The starting design is a 70-residue helical minibinder set against a type II toxin-antitoxin system RelE/ParE family toxin from Nocardia. All structures and binding effects described here, however plausible, are computed rather than measured.

Target: MRDTTAAKLVQFVGRPLDELRDFPAEAKDEAGHHIYLAQLGDTPPGSKAMPDIGRGVREIRIAENDGWFRVLYIAELKGRVWVLHCFQKKSNQIPKTAKDMGIKRYKLAVDEAKEL

Starting binder: DEEEIMEKIQKAFDELAKKYNFSDNEREVMQQYLYILLEIGMLDVLEELLDKEDYSKLEKLFEEYKKANQ

Backbone model:
Amino acid sequence: MRDTTAAKLVQFVGRPLDELRDFPAEAKDEAGHHIYLAQLGDTPPGSKAMPDIGRGVREIRIAENDGWFRVLYIAELKGRVWVLHCFQKKSNQIPKTAKDMGIKRYKLAVDEAKEL
Amino acid sequence: DEEEIMEKIQKAFDELAKKYNFSDNEREVMQQYLYILLEIGMLDVLEELLDKEDYSKLEKLFEEYKKANQ
Repeated sequence: MRDTTAAKLVQFVGRPLDELRDFPAEAKDEAGHHIYLAQLGDTPPGSKAMPDIGRGVREIRIAENDGWFRVLYIAELKGRVWVLHCFQKKSNQIPKTAKDMGIKRYKLAVDEAKEL
Repeated sequence: DEEEIMEKIQKAFDELAKKYNFSDNEREVMQQYLYILLEIGMLDVLEELLDKEDYSKLEKLFEEYKKANQ
């Protein structure tokens, strides 16, 4: 059950906007819209919880043009959505480098949120 | 050209935000989505929001917001 009453601003931690810019056009469009849905307090369709990365972290999942694209984000922290990392998956498991980046930026997001 | 597209979108956005009685905070959230589209180079999607000057695709974003906050 959703109990949020207001849409949330989004913050990008580090360089996920640059990473998103590198997605193919159709994946960029879908990722942008899913982030908008997350701002509205919705759970983007097909997303998956990622508790190993951090509390409240989810993974937007996009399959386009024979590729699997992912966006890691915090669904709610201090009334905001925090986008952590955008990457392409090349196997069924999240790459160690993408998981490590997510964890690093999760910690940065928590620190930045203390200043709000 | 991006400036021209964003100027037209901003005008339509302001009229729709008034129609839907959006607060300043609500406007800021939706403007963020439009900025993200611009920042990631989705000019074609932005142009579709201007389609046929009836702005039905842009208005859909406002309807999605209202549904989420019901």

The binder's helix 2 supplies most of the interface, running from the target's N-terminal loop and strand (Ala7 to Phe12) to the helical surface around Leu20, Arg21 and Lys28. The following binder loop lies by target Asp29, while helix 4 covers target Tyr36 and Leu40.

## Mutant 1: G41Y

Binder Gly41, in the loop after helix 2, only grazes target Lys28. Replacing it with tyrosine is predicted to be a large regression from the starting design. The mutant finds no reliable placement. The loop may need glycine's backbone freedom, or may lack room for a ring.

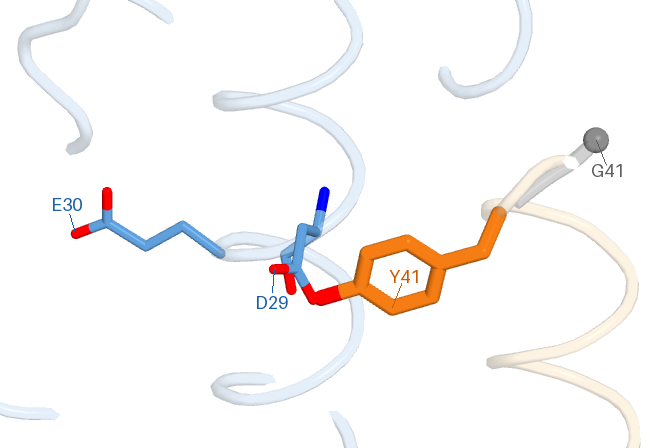
G41Y laid onto the earlier pose near target Asp29 and Glu30, with the old residue gray, the new orange and the target's residues blue. These views use one predicted model apiece and draw its polar contacts as dashes; the text follows the consensus of the predictions, so the two can differ.

## Mutant 2: Y65L

Binder Tyr65, on helix 4, rests against target Ala7 and Leu40. Leucine here is predicted to help binding, and this mutant becomes the current lead. Leu65 gives up Ala7 but keeps Leu40, whose nonpolar surface plausibly suits a compact aliphatic partner better than a phenol.

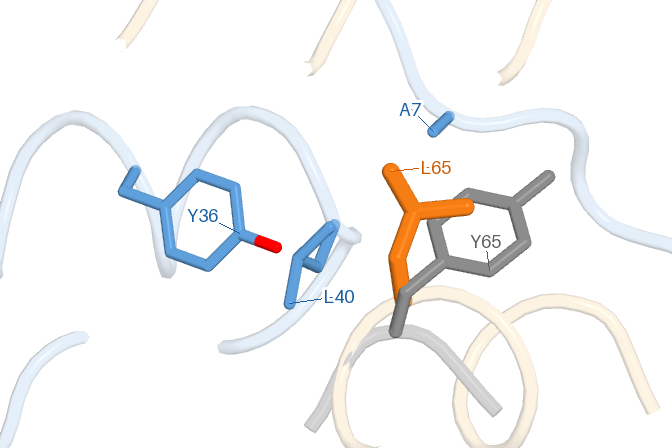
Y65L with target Ala7, Tyr36 and Leu40.

## Mutant 3: V29W

Binder Val29, on helix 2, nestles against target Ala7, Lys8 and Gln39. According to the model, tryptophan likely diminishes binding greatly. No dependable pose emerges, suggesting that the indole overfills a space suited to valine.

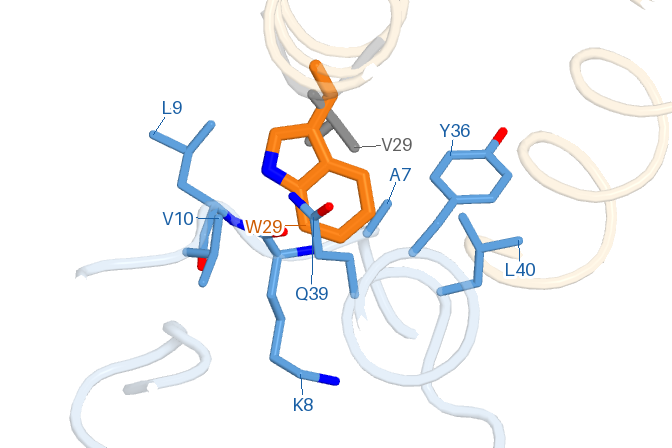
V29W laid onto the earlier pose, with target residues including Ala7, Lys8 and Gln39.

## Mutant 4: L65E

The current lead's Leu65 touches target Leu40. Glutamate in its place sharply reduces predicted binding. The complex cannot be modelled with confidence, probably because a carboxylate must shed water to lie against a hydrocarbon side chain that offers nothing in return.

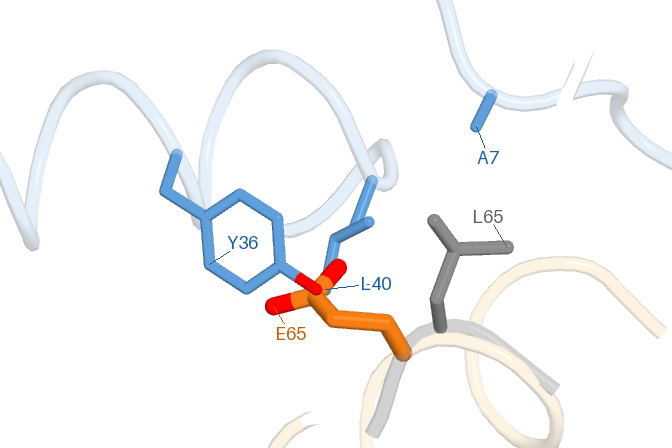
L65E laid onto the earlier pose beside target Ala7, Tyr36 and Leu40.

## Mutant 5: Q32P

Binder Gln32, on helix 2, lies against target Leu9 and Val10 and hydrogen-bonds to the Val10 backbone and to Gln39. Proline is a large predicted step back from the current lead. The mutant has no trustworthy pose. Proline cannot reproduce those bonds and may also distort the helix.

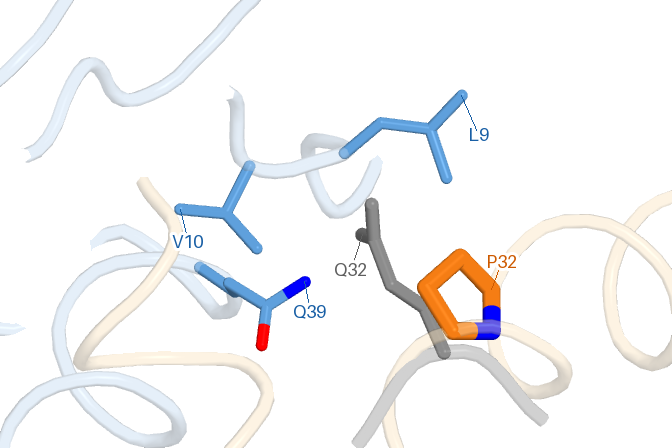
Q32P laid onto the earlier pose by target Leu9, Val10 and Gln39.

## Mutant 6: L65H

Histidine replaces binder Leu65, the partner of target Leu40. The mutation is expected to hinder binding. His65 scarcely reaches Leu40, binder Val45 leaves target Asp29, and binder Leu61 loses its backbone hydrogen bond to target Tyr36. A polar ring appears to seat poorly on this nonpolar patch.

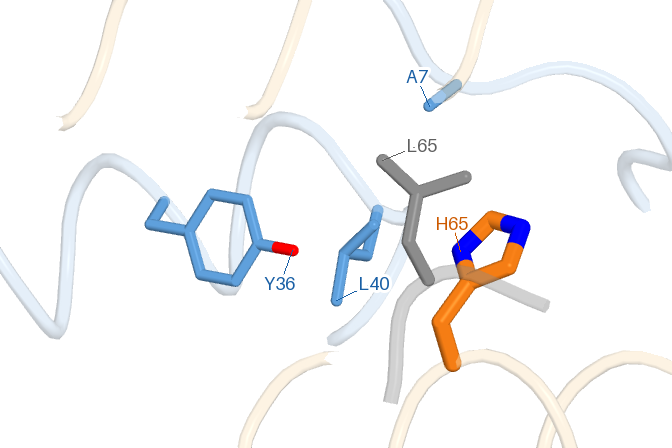
L65H with target Ala7, Tyr36 and Leu40.

## Mutant 7: E2K

Binder Glu2, on helix 1, has no lasting contact with the target. The model indicates that lysine likely enhances binding, and the mutation joins Y65L in the current lead. Lys2 also stays clear of the target, and binder Val45 loses touch with target Asp29, so the contacts do not explain the gain. Reducing the acidic binder's net negative charge is one possible cause.

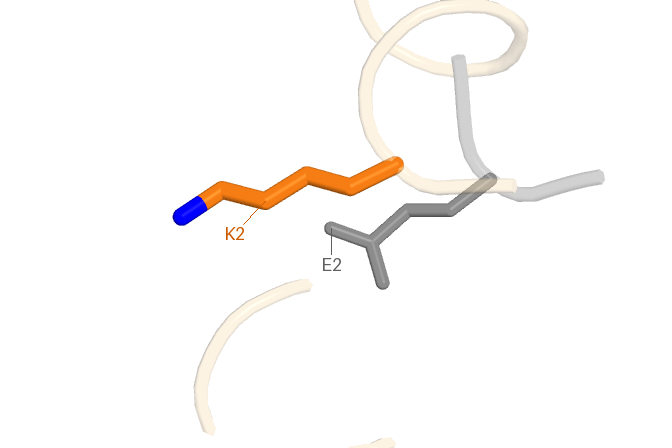
E2K with the old binder laid onto the new pose and no target residue close enough to draw.

## Mutant 8: L65V

Binder Leu65, which meets target Leu40, is shortened to valine. This reduces computed binding. Val65 touches target Tyr36 instead of Leu40, and binder Ile40 loses target Leu17. Nonpolar character alone seems insufficient: the position apparently also needs leucine's reach, and perhaps its greater preference for helices.

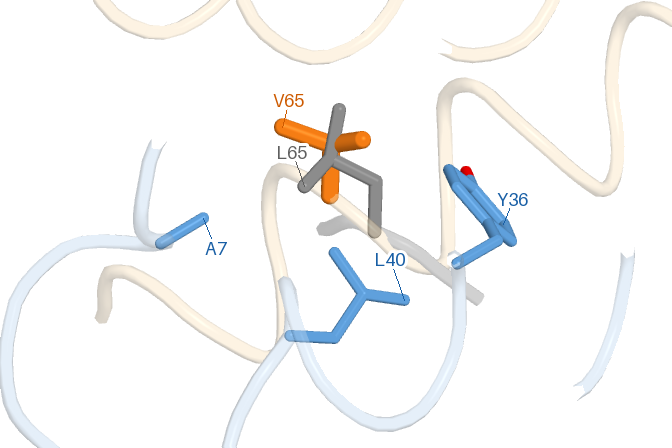
L65V with target Ala7, Tyr36 and Leu40.

## Mutant 9: L61Q

Binder Leu61, on helix 4, leans on target Tyr36 and hydrogen-bonds to it through the backbone. Glutamine is a predicted regression from the current lead. The hydrogen bond survives but the packing disappears, which suggests that nonpolar cover for the tyrosine ring matters in its own right.

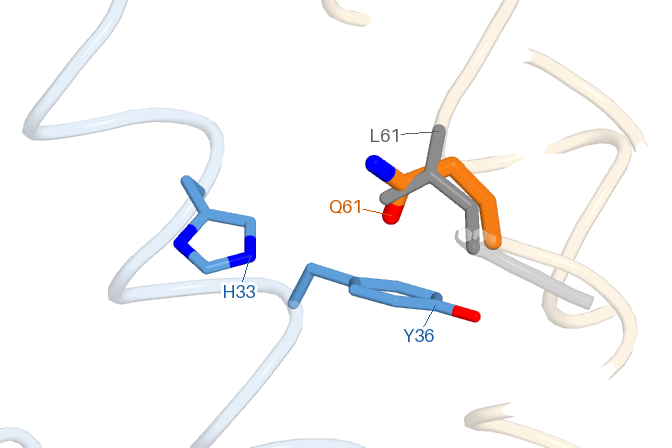
L61Q with target His33 and Tyr36.

## Mutant 10: M42S

Binder Met42, in the loop after helix 2, lies across target Lys28 and Asp29. Serine is predicted to help binding greatly and is carried into the current lead. Ser42 hydrogen-bonds to Asp29. Binder Ile36 gains target Val10 and binder Val45 regains Asp29, although binder Ile40 loses target Leu17. A small hydroxyl group likely suits this charged surface better than a long nonpolar chain, and may let its neighbours settle closer.

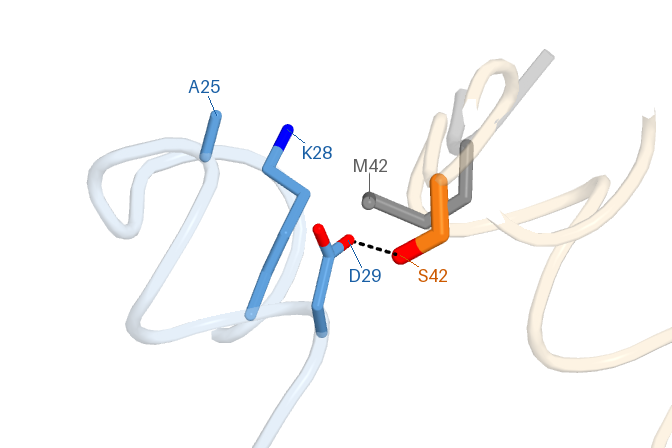
M42S with target Ala25, Lys28 and Asp29.

## Mutant 11: E39D

Binder Glu39, near the end of helix 2, touches target Leu17 and holds target Arg21 through a salt bridge and a backbone hydrogen bond. By the model's account, aspartate likely has little effect on binding, so the current lead stands. The shorter acid loses the salt bridge but keeps the rest, implying that this ion pair contributes little.

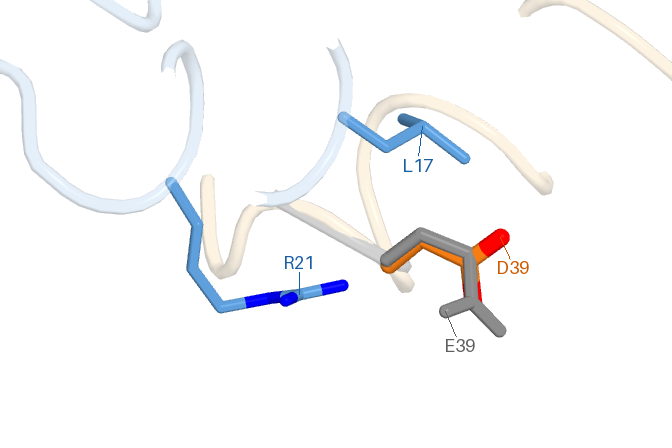
E39D with target Leu17 and Arg21.

## Mutant 12: I40V

Binder Ile40, which ends helix 2, fits against target Leu20 and Lys28, with a backbone hydrogen bond to the latter. Valine strongly reduces predicted binding. It keeps that bond and touches target Leu17, Leu20 and Arg21, but no longer rests on Lys28. Elsewhere, binder Glu64 gains a hydrogen bond to target His33, binder Asn25 loses one to the target Ala7 backbone, and binder Ile36 leaves target Val10. Removing one methyl group may thus shift the seating of the whole helix.

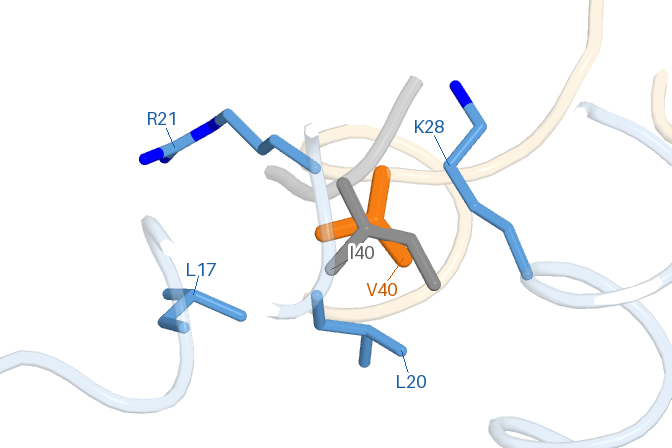
I40V with target Leu17, Leu20, Arg21 and Lys28.

## Mutant 13: Q10K

Binder Gln10, on helix 1, makes no persistent target contact. Lysine brings essentially no predicted change from the current lead and is not kept. It too stays off the target, so added positive charge is evidently no general explanation for the gain from E2K.

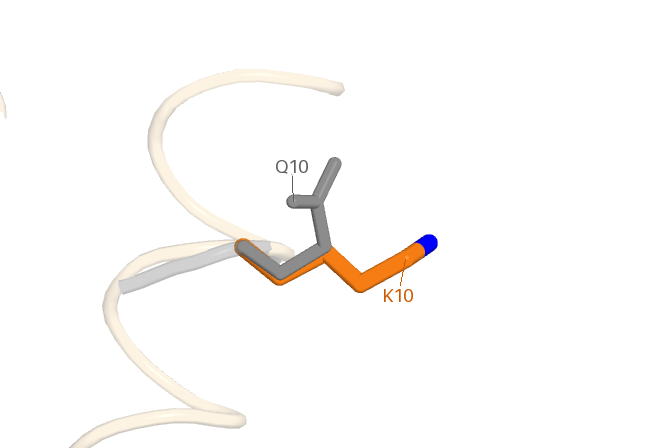
Q10K, with no target residue near enough to draw.

## Mutant 14: E26D

Binder Glu26 sits on helix 2 without steadily engaging the target. Aspartate is computed to be roughly binding-neutral, and the current lead is retained. Asp26 likewise forms no lasting contact, as fits a charge-preserving exchange outside the interface.

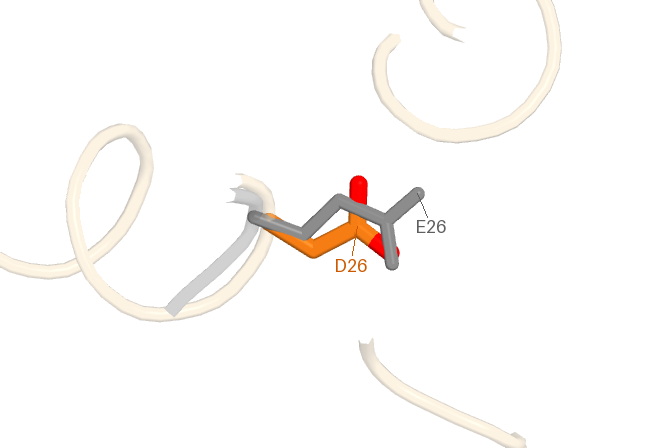
E26D, with no target residue within drawing range.

## Mutant 15: Q32V

Valine replaces binder Gln32, which adjoins target Leu9 and bonds to Gln39 and the Val10 backbone. The model suggests that this likely diminishes binding severely. As with proline, no convincing pose results. Both replacements lack the side-chain amide, pointing to its hydrogen bonds as an anchor, though both also suit helices less well.

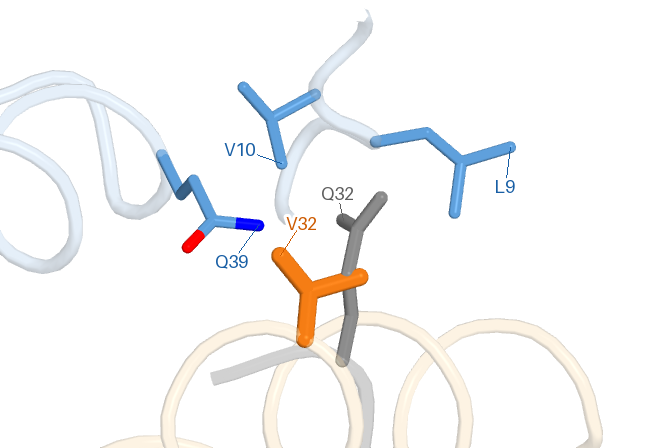
Q32V laid onto the earlier pose by target Leu9, Val10 and Gln39.

## Mutant 16: V29F

In the current lead, binder Val29 contacts target Ala7 and Gln39. Phenylalanine greatly reduces modelled binding. The binder adopts a different pose, in which Phe29 has no stable target contact. Together with the tryptophan result, this suggests that the original site has no room for an aromatic ring.

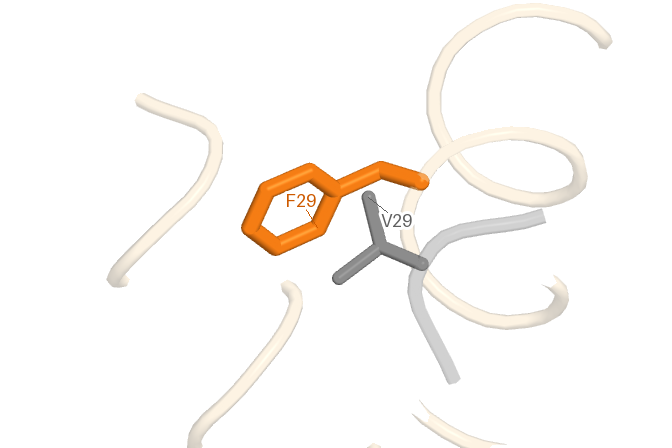
V29F with the old binder laid onto the new pose and no target residue close enough to draw.

## What the target wants

The best design combines Y65L, E2K and M42S. Its interface is modelled with confidence, and it is predicted to bind far better than the start.

Final binder: DKEEIMEKIQKAFDELAKKYNFSDNEREVMQQYLYILLEIGSLDVLEELLDKEDYSKLEKLFEELKKANQ

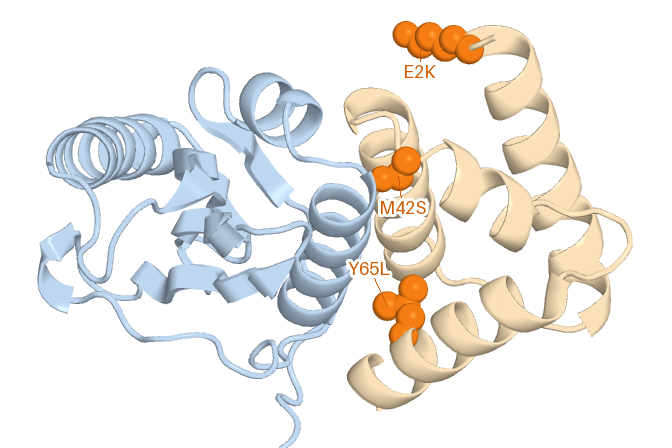
The final complex, with the target pale blue, the binder pale orange and side chains that differ from the start as orange spheres.

On the binder's helix 2, the predictions favor a small nonpolar residue at 29 beside target Ala7, glutamine at 32 to bond with target Val10 and Gln39, and isoleucine at 40 against target Leu20 and Lys28. Binder Met30, Tyr33 and Ile36 also line the interface but are untested. In the loop, the predictions favor keeping glycine at 41 and offering target Asp29 a small hydrogen-bond donor at 42. On helix 4, they favor leucines at 61 and 65 to cover target Tyr36 and Leu40. Either acid serves at binder positions 26 and 39, and lysine at 2 is preferred for unclear reasons.

The changes they disfavor in the binder are aromatic bulk at 29 or 41, loss of the amide at 32, shortening at 40 or 65, and polar or charged side chains at 61 or 65.